Scientist: The target is a bacterial copper efflux regulator of the MerR family.

Target sequence: MTYFTIGKLSRALGIRPDTIRYYERNGLLPPPARSSAGYRTYGDADLERVRFIRKGQQLGFTLREIGSLLDLRASDTATTADVLAITESKINEATTRIDDLTRIKTALSALSAQCSIDIPIADCPILAHLASIPRGSPPGDGDPHAARAVKASI

Starting binder: GPPGYTLAEYIEDIIQFVAEWISEEYVEKLKEVLAKVKTKEEAFNATLNFLEKNGLLSPELRSDFIKFFQ

Structure prediction before any mutation:
């Protein structure tokens, strides 16, 4: 049986010890066993469980949703319908994000196609577009995740 | 980090992490050093200083320690 200290688990997963403790506090990991020195120890099941949690977070599931998925996985009576209901919500969220990013890409491509090299900055169509603010909306943040700002502008 | 991550828990995690790299004799000395610190920042810096002073701070250990504790 393989035993991991929190340091070994962190290295194997590429995550910080405080994240592992956070999962414990949120009930996503069971209370760990203790070594003779009193240190927390983890097994292969804990490694697999953290990988499951991390993959769920990468797909946009909340910790509550991941907890529900873990409970469903351990259930003798759950069916795939229960998992599909949670998953369909995330698929719809992903579809919306793709549509938003597609609109951003299209808008930037159109603006870029209009921008000539060697014109005065005052004539730049990209800067002109960014300076146009819809009435009743605050200016958007220049954040790389600007899908939300494009929605606010449109 | 997350709320509720105490200094005591931070020190425990440092000790368990570093124990993979150094002898038990040095682990016990590090525990004595860390018993005196009052903040996570002090624990972080004291650990690096201890490891460097004793010739135990390889580039790999430095990189991993910073990655997981800074």
């Amino acid at each position: 049986m393989t035993y991991f200290t929190i340091g070994k688990l962190s290295r194997a997963l590429g995550i910080r010890p405080d994240t592992i403790r956070y999962y414990e506090r949120n009930g996503l990991l069971p209370p760990p066993a203790r070594s003779s020195a009193g240190y927390r120890t983890y097994g292969d099941a804990d490694l697999e469980r953290v990988r499951f949690i991390r993959k769920g977070q990468q797909l946009g599931f909340t910790l509550r949703e991941i907890g529900s998925l873990l409970d469903l996985r351990a259930s003798d009576t759950a069916t795939t319908a229960d998992v599909l209901a949670i998953t369909e919500s995330k698929i719809n969220e992903a579809t919306t994000r793709i549509d938003d990013l597609t609109r951003i890409k299209t808008a930037l491509s159109a603006l870029s196609a209009q921008c000539s090299i060697d014109i005065p900055i005052a004539d730049c169509p990209i800067l002109a577009h960014l300076a146009s603010i819809p009435r009743g909306s605050p200016p958007g943040d220049g954040d790389p995740h600007a899908a939300r700002a494009v929605k606010a502008s449109i | 980090g997350p709320p509720g991550y105490t200094l005591a828990e931070y020190i425990e995690d440092i000790i368990q992490f570093v124990a993979e790299w150094i002898s038990e004799e040095y682990v016990e000395k590090l525990k004595e050093v860390l018993a005196k610190v009052k903040t996570k920042e002090e624990a972080f810096n004291a650990t690096l200083n201890f490891l460097e002073k004793n010739g135990l701070l390889s580039p790999e250990l430095r990189s991993d320690f910073i990655k997981f504790f800074q």

The structures and binding outcomes here are computed estimates, and none has been measured.

Would K67Q in the binder disrupt binding?

Colleague: No, predicted binding looks undisturbed. With either lysine or glutamine at this site in helix 4, the binder has no reliable placement on the target, so there are no contacts to interpret. The starting design remains the current lead.

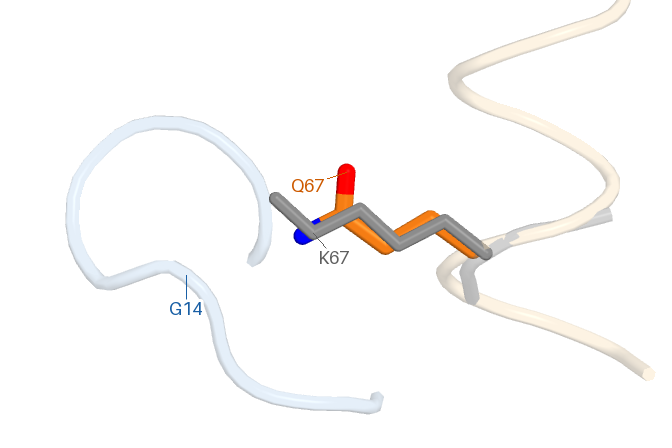
Close-up of K67Q near target G14, with the old side chain gray, the new one orange and target residues blue. Throughout, dashed lines are the polar contacts of just the one model drawn; the text follows the consensus of the predictions, so the two can differ.

Scientist: Is Q16E a gain or a loss?

Colleague: A large predicted gain. The binder now settles into a defined position. Its E16, in helix 1, forms salt bridges with target R34 and R40, rests against Y39 and R40, and hydrogen-bonds to the R40 backbone. Glutamate has much the same shape as glutamine, so its negative charge probably supplies the anchor. This becomes the current lead.

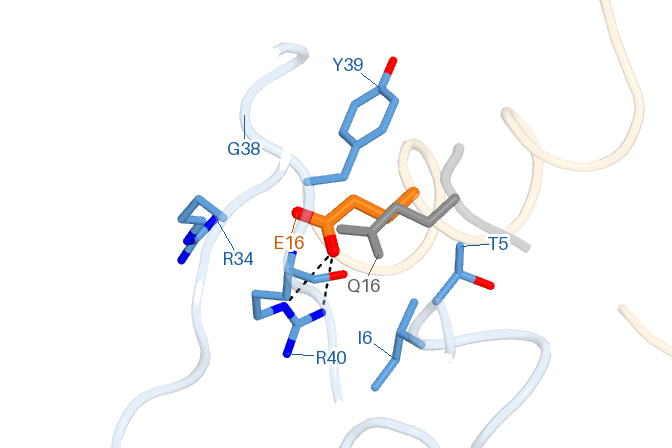
Close-up of Q16E with target T5, I6, R34, G38, Y39 and R40.

Scientist: Does binding get worse or better with D64T?

Colleague: Most likely neither, by the predictions. Binder D64, in helix 4, lies against target R11 and forms a salt bridge with it, whereas threonine only grazes it. That charge pair appears dispensable, but the current lead keeps D64.

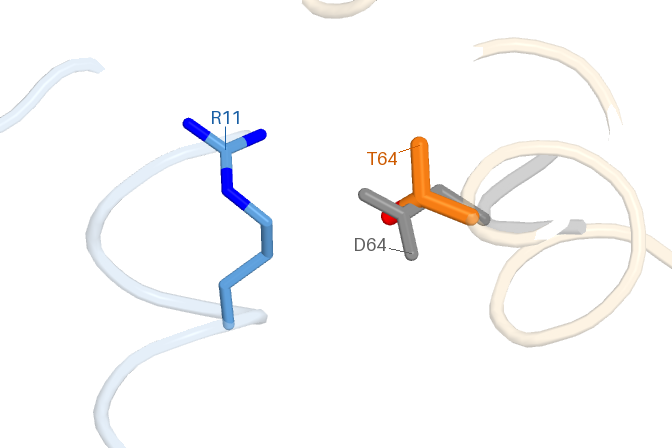
Close-up of D64T with target R11.

Scientist: Would P2Y disrupt binding?

Colleague: No, it is predicted to enhance binding. Proline in the binder's opening loop sits against target D18 and Y22. Tyrosine also reaches R21 and R25, and binder G1 gains a backbone hydrogen bond to D18. A longer side chain or a freer backbone could explain the benefit. P2Y joins Q16E in the current lead.

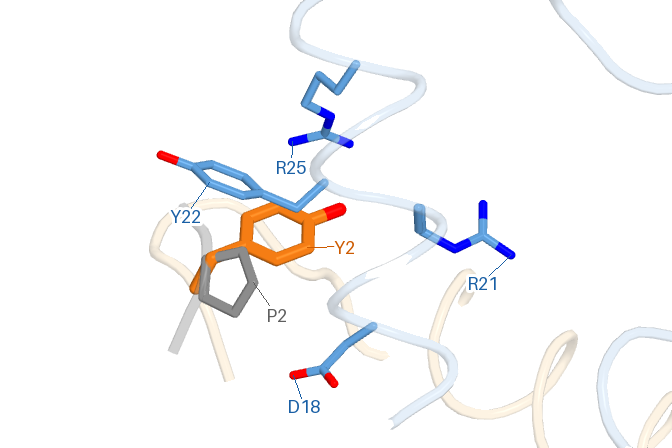
Close-up of P2Y with target D18, R21, Y22 and R25.

Scientist: Would you call Q70R a gain or a loss?

Colleague: Seemingly a wash for predicted binding. The binder's terminal residue hydrogen-bonds to target R16 through its backbone, which either amino acid can do. Q70 stays.

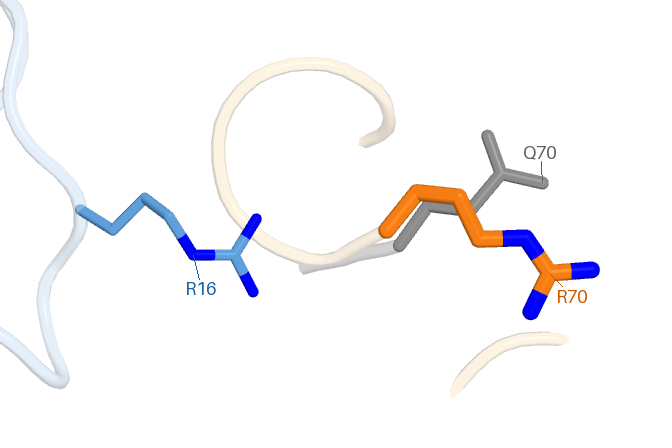
Close-up of Q70R with target R16.

Scientist: Is binding worse or better with Y5Q?

Colleague: Much worse, as modelled. Binder Y5, in the opening loop, nestles against target D18 and R21, while glutamine only brushes D18 and R25. Binder E9 also loses its salt bridge to R21, and E16 its hydrogen bond to the R40 backbone. The ring may steady the neighbouring helix on the target, and it is retained.

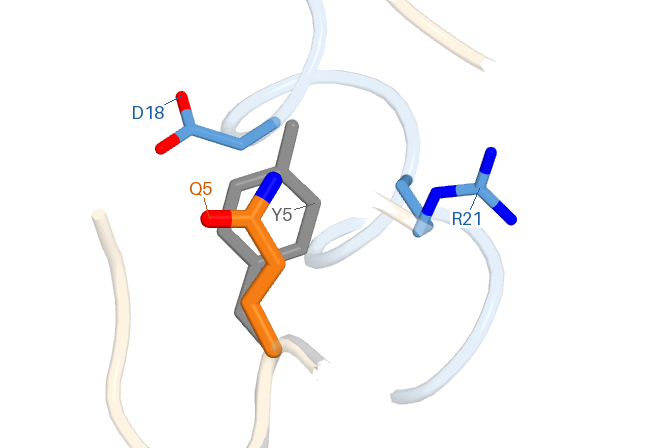
Close-up of Y5Q with target D18 and R21.

Scientist: Would E9P disrupt binding?

Colleague: Yes, predicted binding is severely disrupted. Binder E9, in helix 1, forms salt bridges with target R21 and R25. Proline still touches R21, with a backbone hydrogen bond to it, but has no charge to offer. Binder G4 also loses its backbone hydrogen bond to R25. The missing charge probably matters, and proline may strain the helix too. E9 stays.

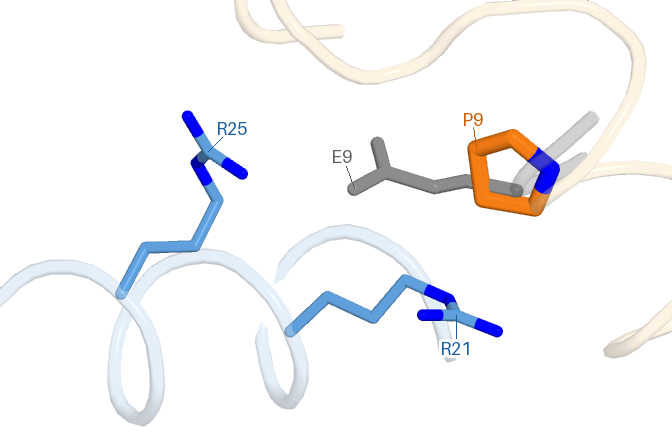
Close-up of E9P with target R21 and R25.

Scientist: And is E9W a gain or a loss?

Colleague: A predicted loss, though milder than with proline. Tryptophan lies against target R21 and R25 without the salt bridges, and binder F68 slips off R16 and P17. Both substitutions suggest that this site needs the negative charge, so the current lead is unchanged.

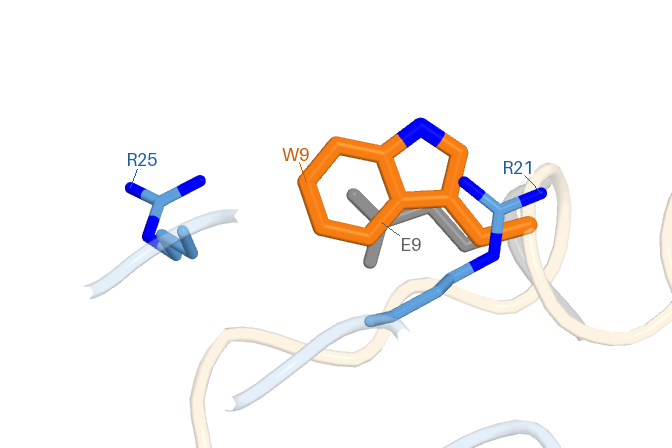
Close-up of E9W with target R21 and R25.

Scientist: Does V27A make binding worse or better?

Colleague: Worse, the predictions suggest. Either residue, in binder helix 2, only skims target Y39. Elsewhere binder F17 leaves target G7, while binder E16, W21 and F68 pick up contacts with target I6, R11 and G14, respectively. These shifts don't clearly explain the loss. We keep V27.

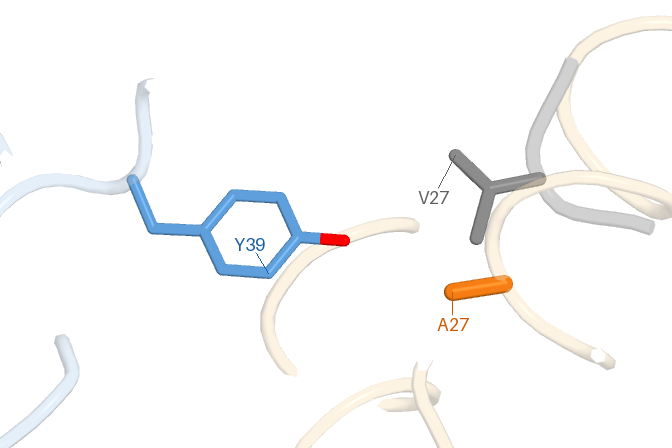
Close-up of V27A with target Y39.

Scientist: Would E20D disrupt binding?

Colleague: No, modelled binding improves. At this helix 1 position, both acids hydrogen-bond to target T5 and form a salt bridge with R11. Glutamate leans on target K8, whereas aspartate sits against T5. The shorter, less flexible side chain may hold the same polar contacts more snugly. E20D enters the current lead.

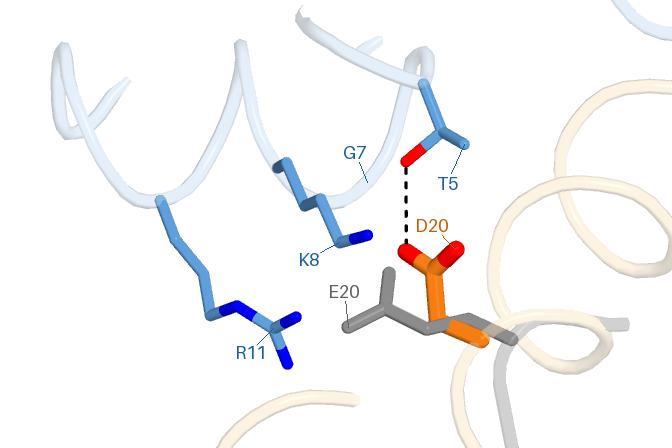
Close-up of E20D with target T5, G7, K8 and R11.

Scientist: Is I14L a gain or a loss?

Colleague: Seemingly neither, as computed. Both are hydrophobic residues of the same size, and neither makes lasting contact with the target from this spot in helix 1. Binder F68 loses touch with target R16 at no evident cost. I14 stays.

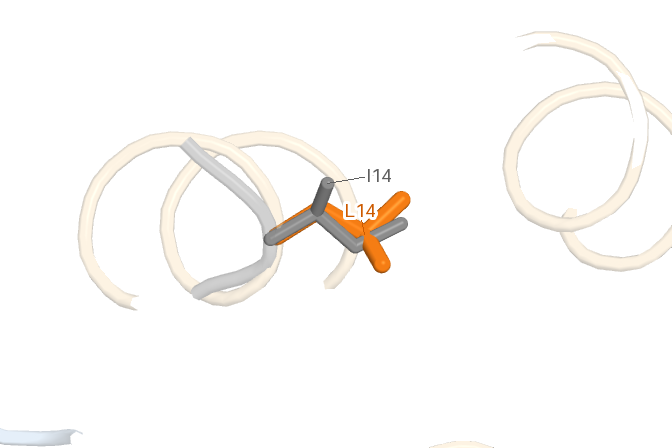
Close-up of I14L, with no target residue near enough to be drawn.

Scientist: Does binding get worse or better with F68V?

Colleague: Far worse, according to the predictions. Binder F68, in helix 4, fits against target S10, R11, I15, R16 and P17. Valine manages only contact with P17 and a backbone hydrogen bond to R16. It is probably too small to cover that surface, so the current lead keeps phenylalanine.

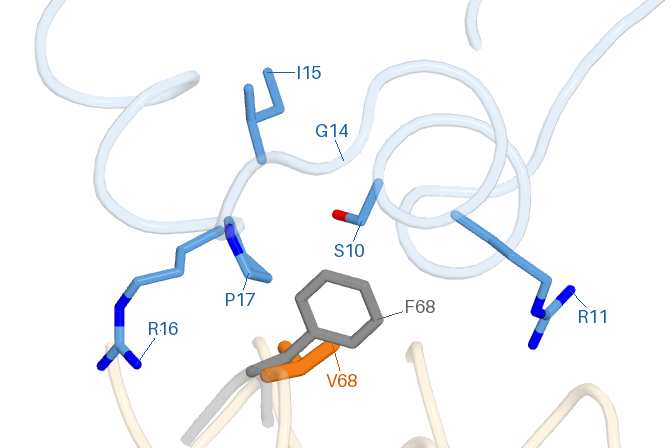
Close-up of F68V with target S10, R11, G14, I15, R16 and P17.

Scientist: Would Q70R disrupt binding now that E20D is present?

Colleague: No, predicted binding again looks undisturbed. The backbone hydrogen bond to target R16 persists, and the added positive charge finds no partner. The substitution is not carried forward.

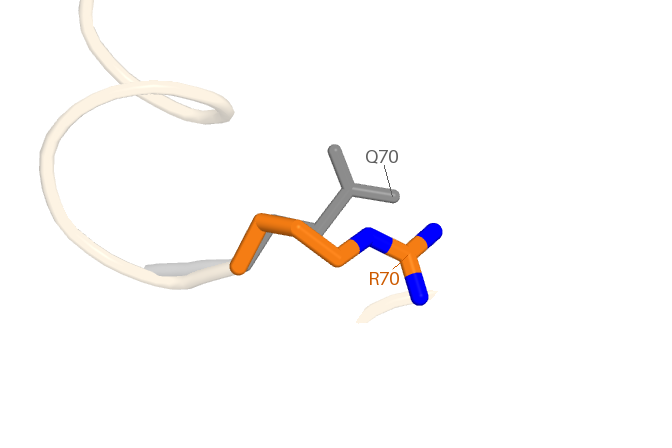
Close-up of Q70R, with no target residue near enough to be drawn.

Scientist: Is Y5D a gain or a loss?

Colleague: A loss, in the prediction. It removes the ring from target D18 and R21 and puts a negative charge near D18. Binder G1 loses its hydrogen bond to D18, and binder Y2 moves from D18 and R21 toward target T19, Y23 and Q57. Repulsion may contribute, but neutral glutamine also fails here, so the missing ring is the likelier common cause. Y5 stays.

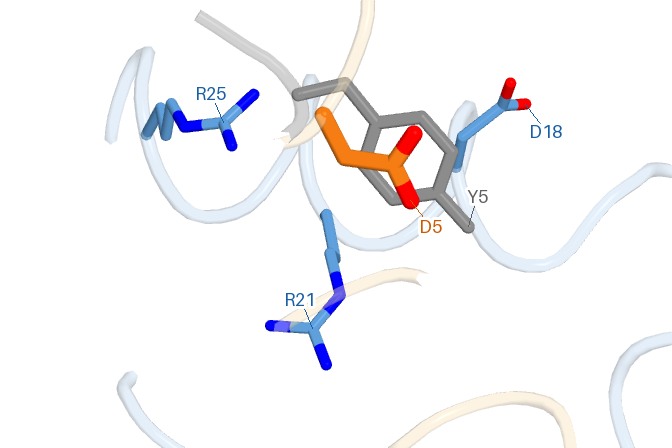
Close-up of Y5D with target D18, R21 and R25.

Scientist: Is binding worse or better with Y2E?

Colleague: Most likely neither, as modelled. Glutamate gives up tyrosine's contacts with target R21 and R25, but lies against D18, T19 and Y22, hydrogen-bonding to T19 and, through the backbone, to D18. Binder P3 gains contact with Y22 and a backbone hydrogen bond to R25, while G1 lets go of D18 and F68 of R16. The loop seems able to compensate, so position 2 need not be aromatic. The current lead keeps Y2.

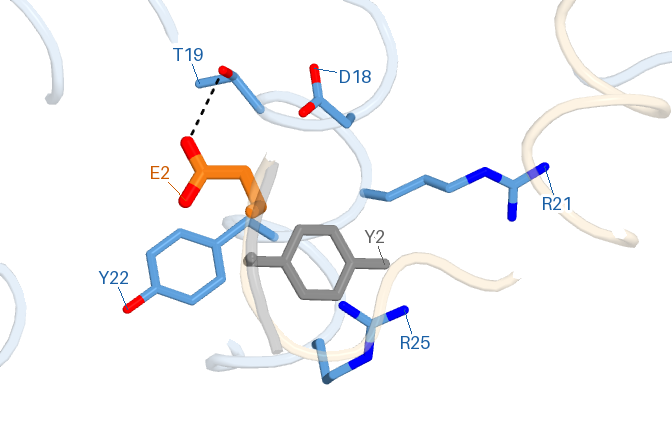
Close-up of Y2E with target D18, T19, R21, Y22 and R25.

Scientist: Would E12D disrupt binding?

Colleague: Yes, predicted binding weakens. Binder E12, in helix 1, forms salt bridges with target R21 and R34, while aspartate scarcely reaches R21. The charge is the same, so the shorter side chain is the probable cause. E12 stays.

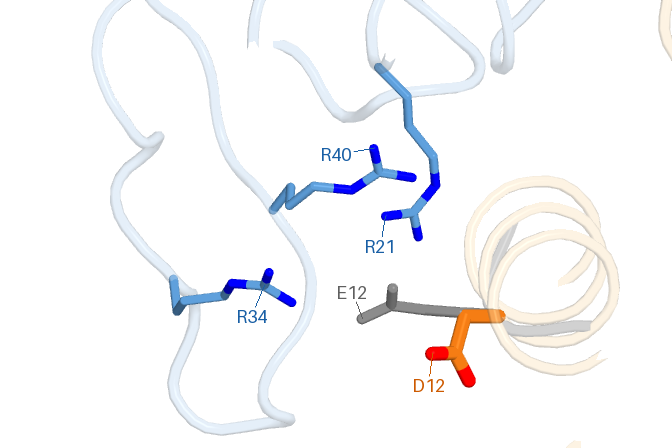
Close-up of E12D with target R21, R34 and R40.

Scientist: Which design comes out best across these steps?

Colleague: The one carrying P2Y/Q16E/E20D. It is predicted to bind far better than the start, with a confidently modelled interface.

Its sequence is: GYPGYTLAEYIEDIIEFVADWISEEYVEKLKEVLAKVKTKEEAFNATLNFLEKNGLLSPELRSDFIKFFQ

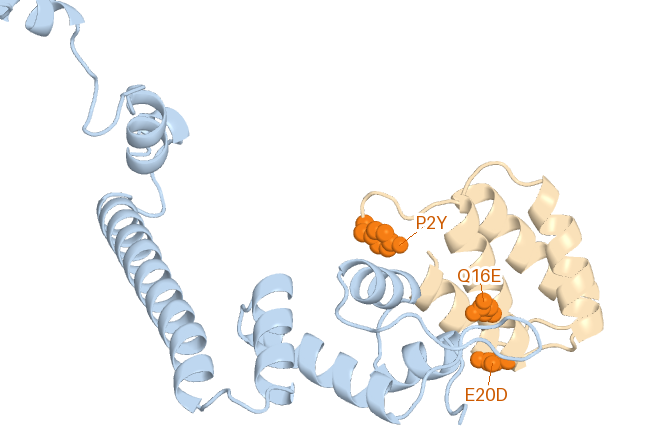
The whole final complex, with the target pale blue, the binder pale orange and the side chains that differ from the start as orange spheres.

Scientist: What does this target want from a binder?

Colleague: The predictions favor an acidic helix facing the target's arginines. Binder E16 pairs with R34 and R40, E9 with R21 and R25, E12 with R21 and R34, and D20 with R11. Binder D13 also pairs with R21 and R40, though no step tests it. Length matters as well as charge: position 12 does better with glutamate, and position 20 with aspartate.

They also favor aromatic rings on either side of that helix, with binder Y5 against target D18 and R21, and binder F68 on the patch around target R11 and P17. Position 2 does better with tyrosine than with proline, and glutamate serves about equally well. Positions 14, 64 and 70 tolerate the substitutions tried.

The changes to avoid, on these predictions, are removing the charge at 9 or 16, shortening E12, trading the rings at 5 and 68 for smaller side chains, and trimming V27 to alanine, even though it hardly meets the target.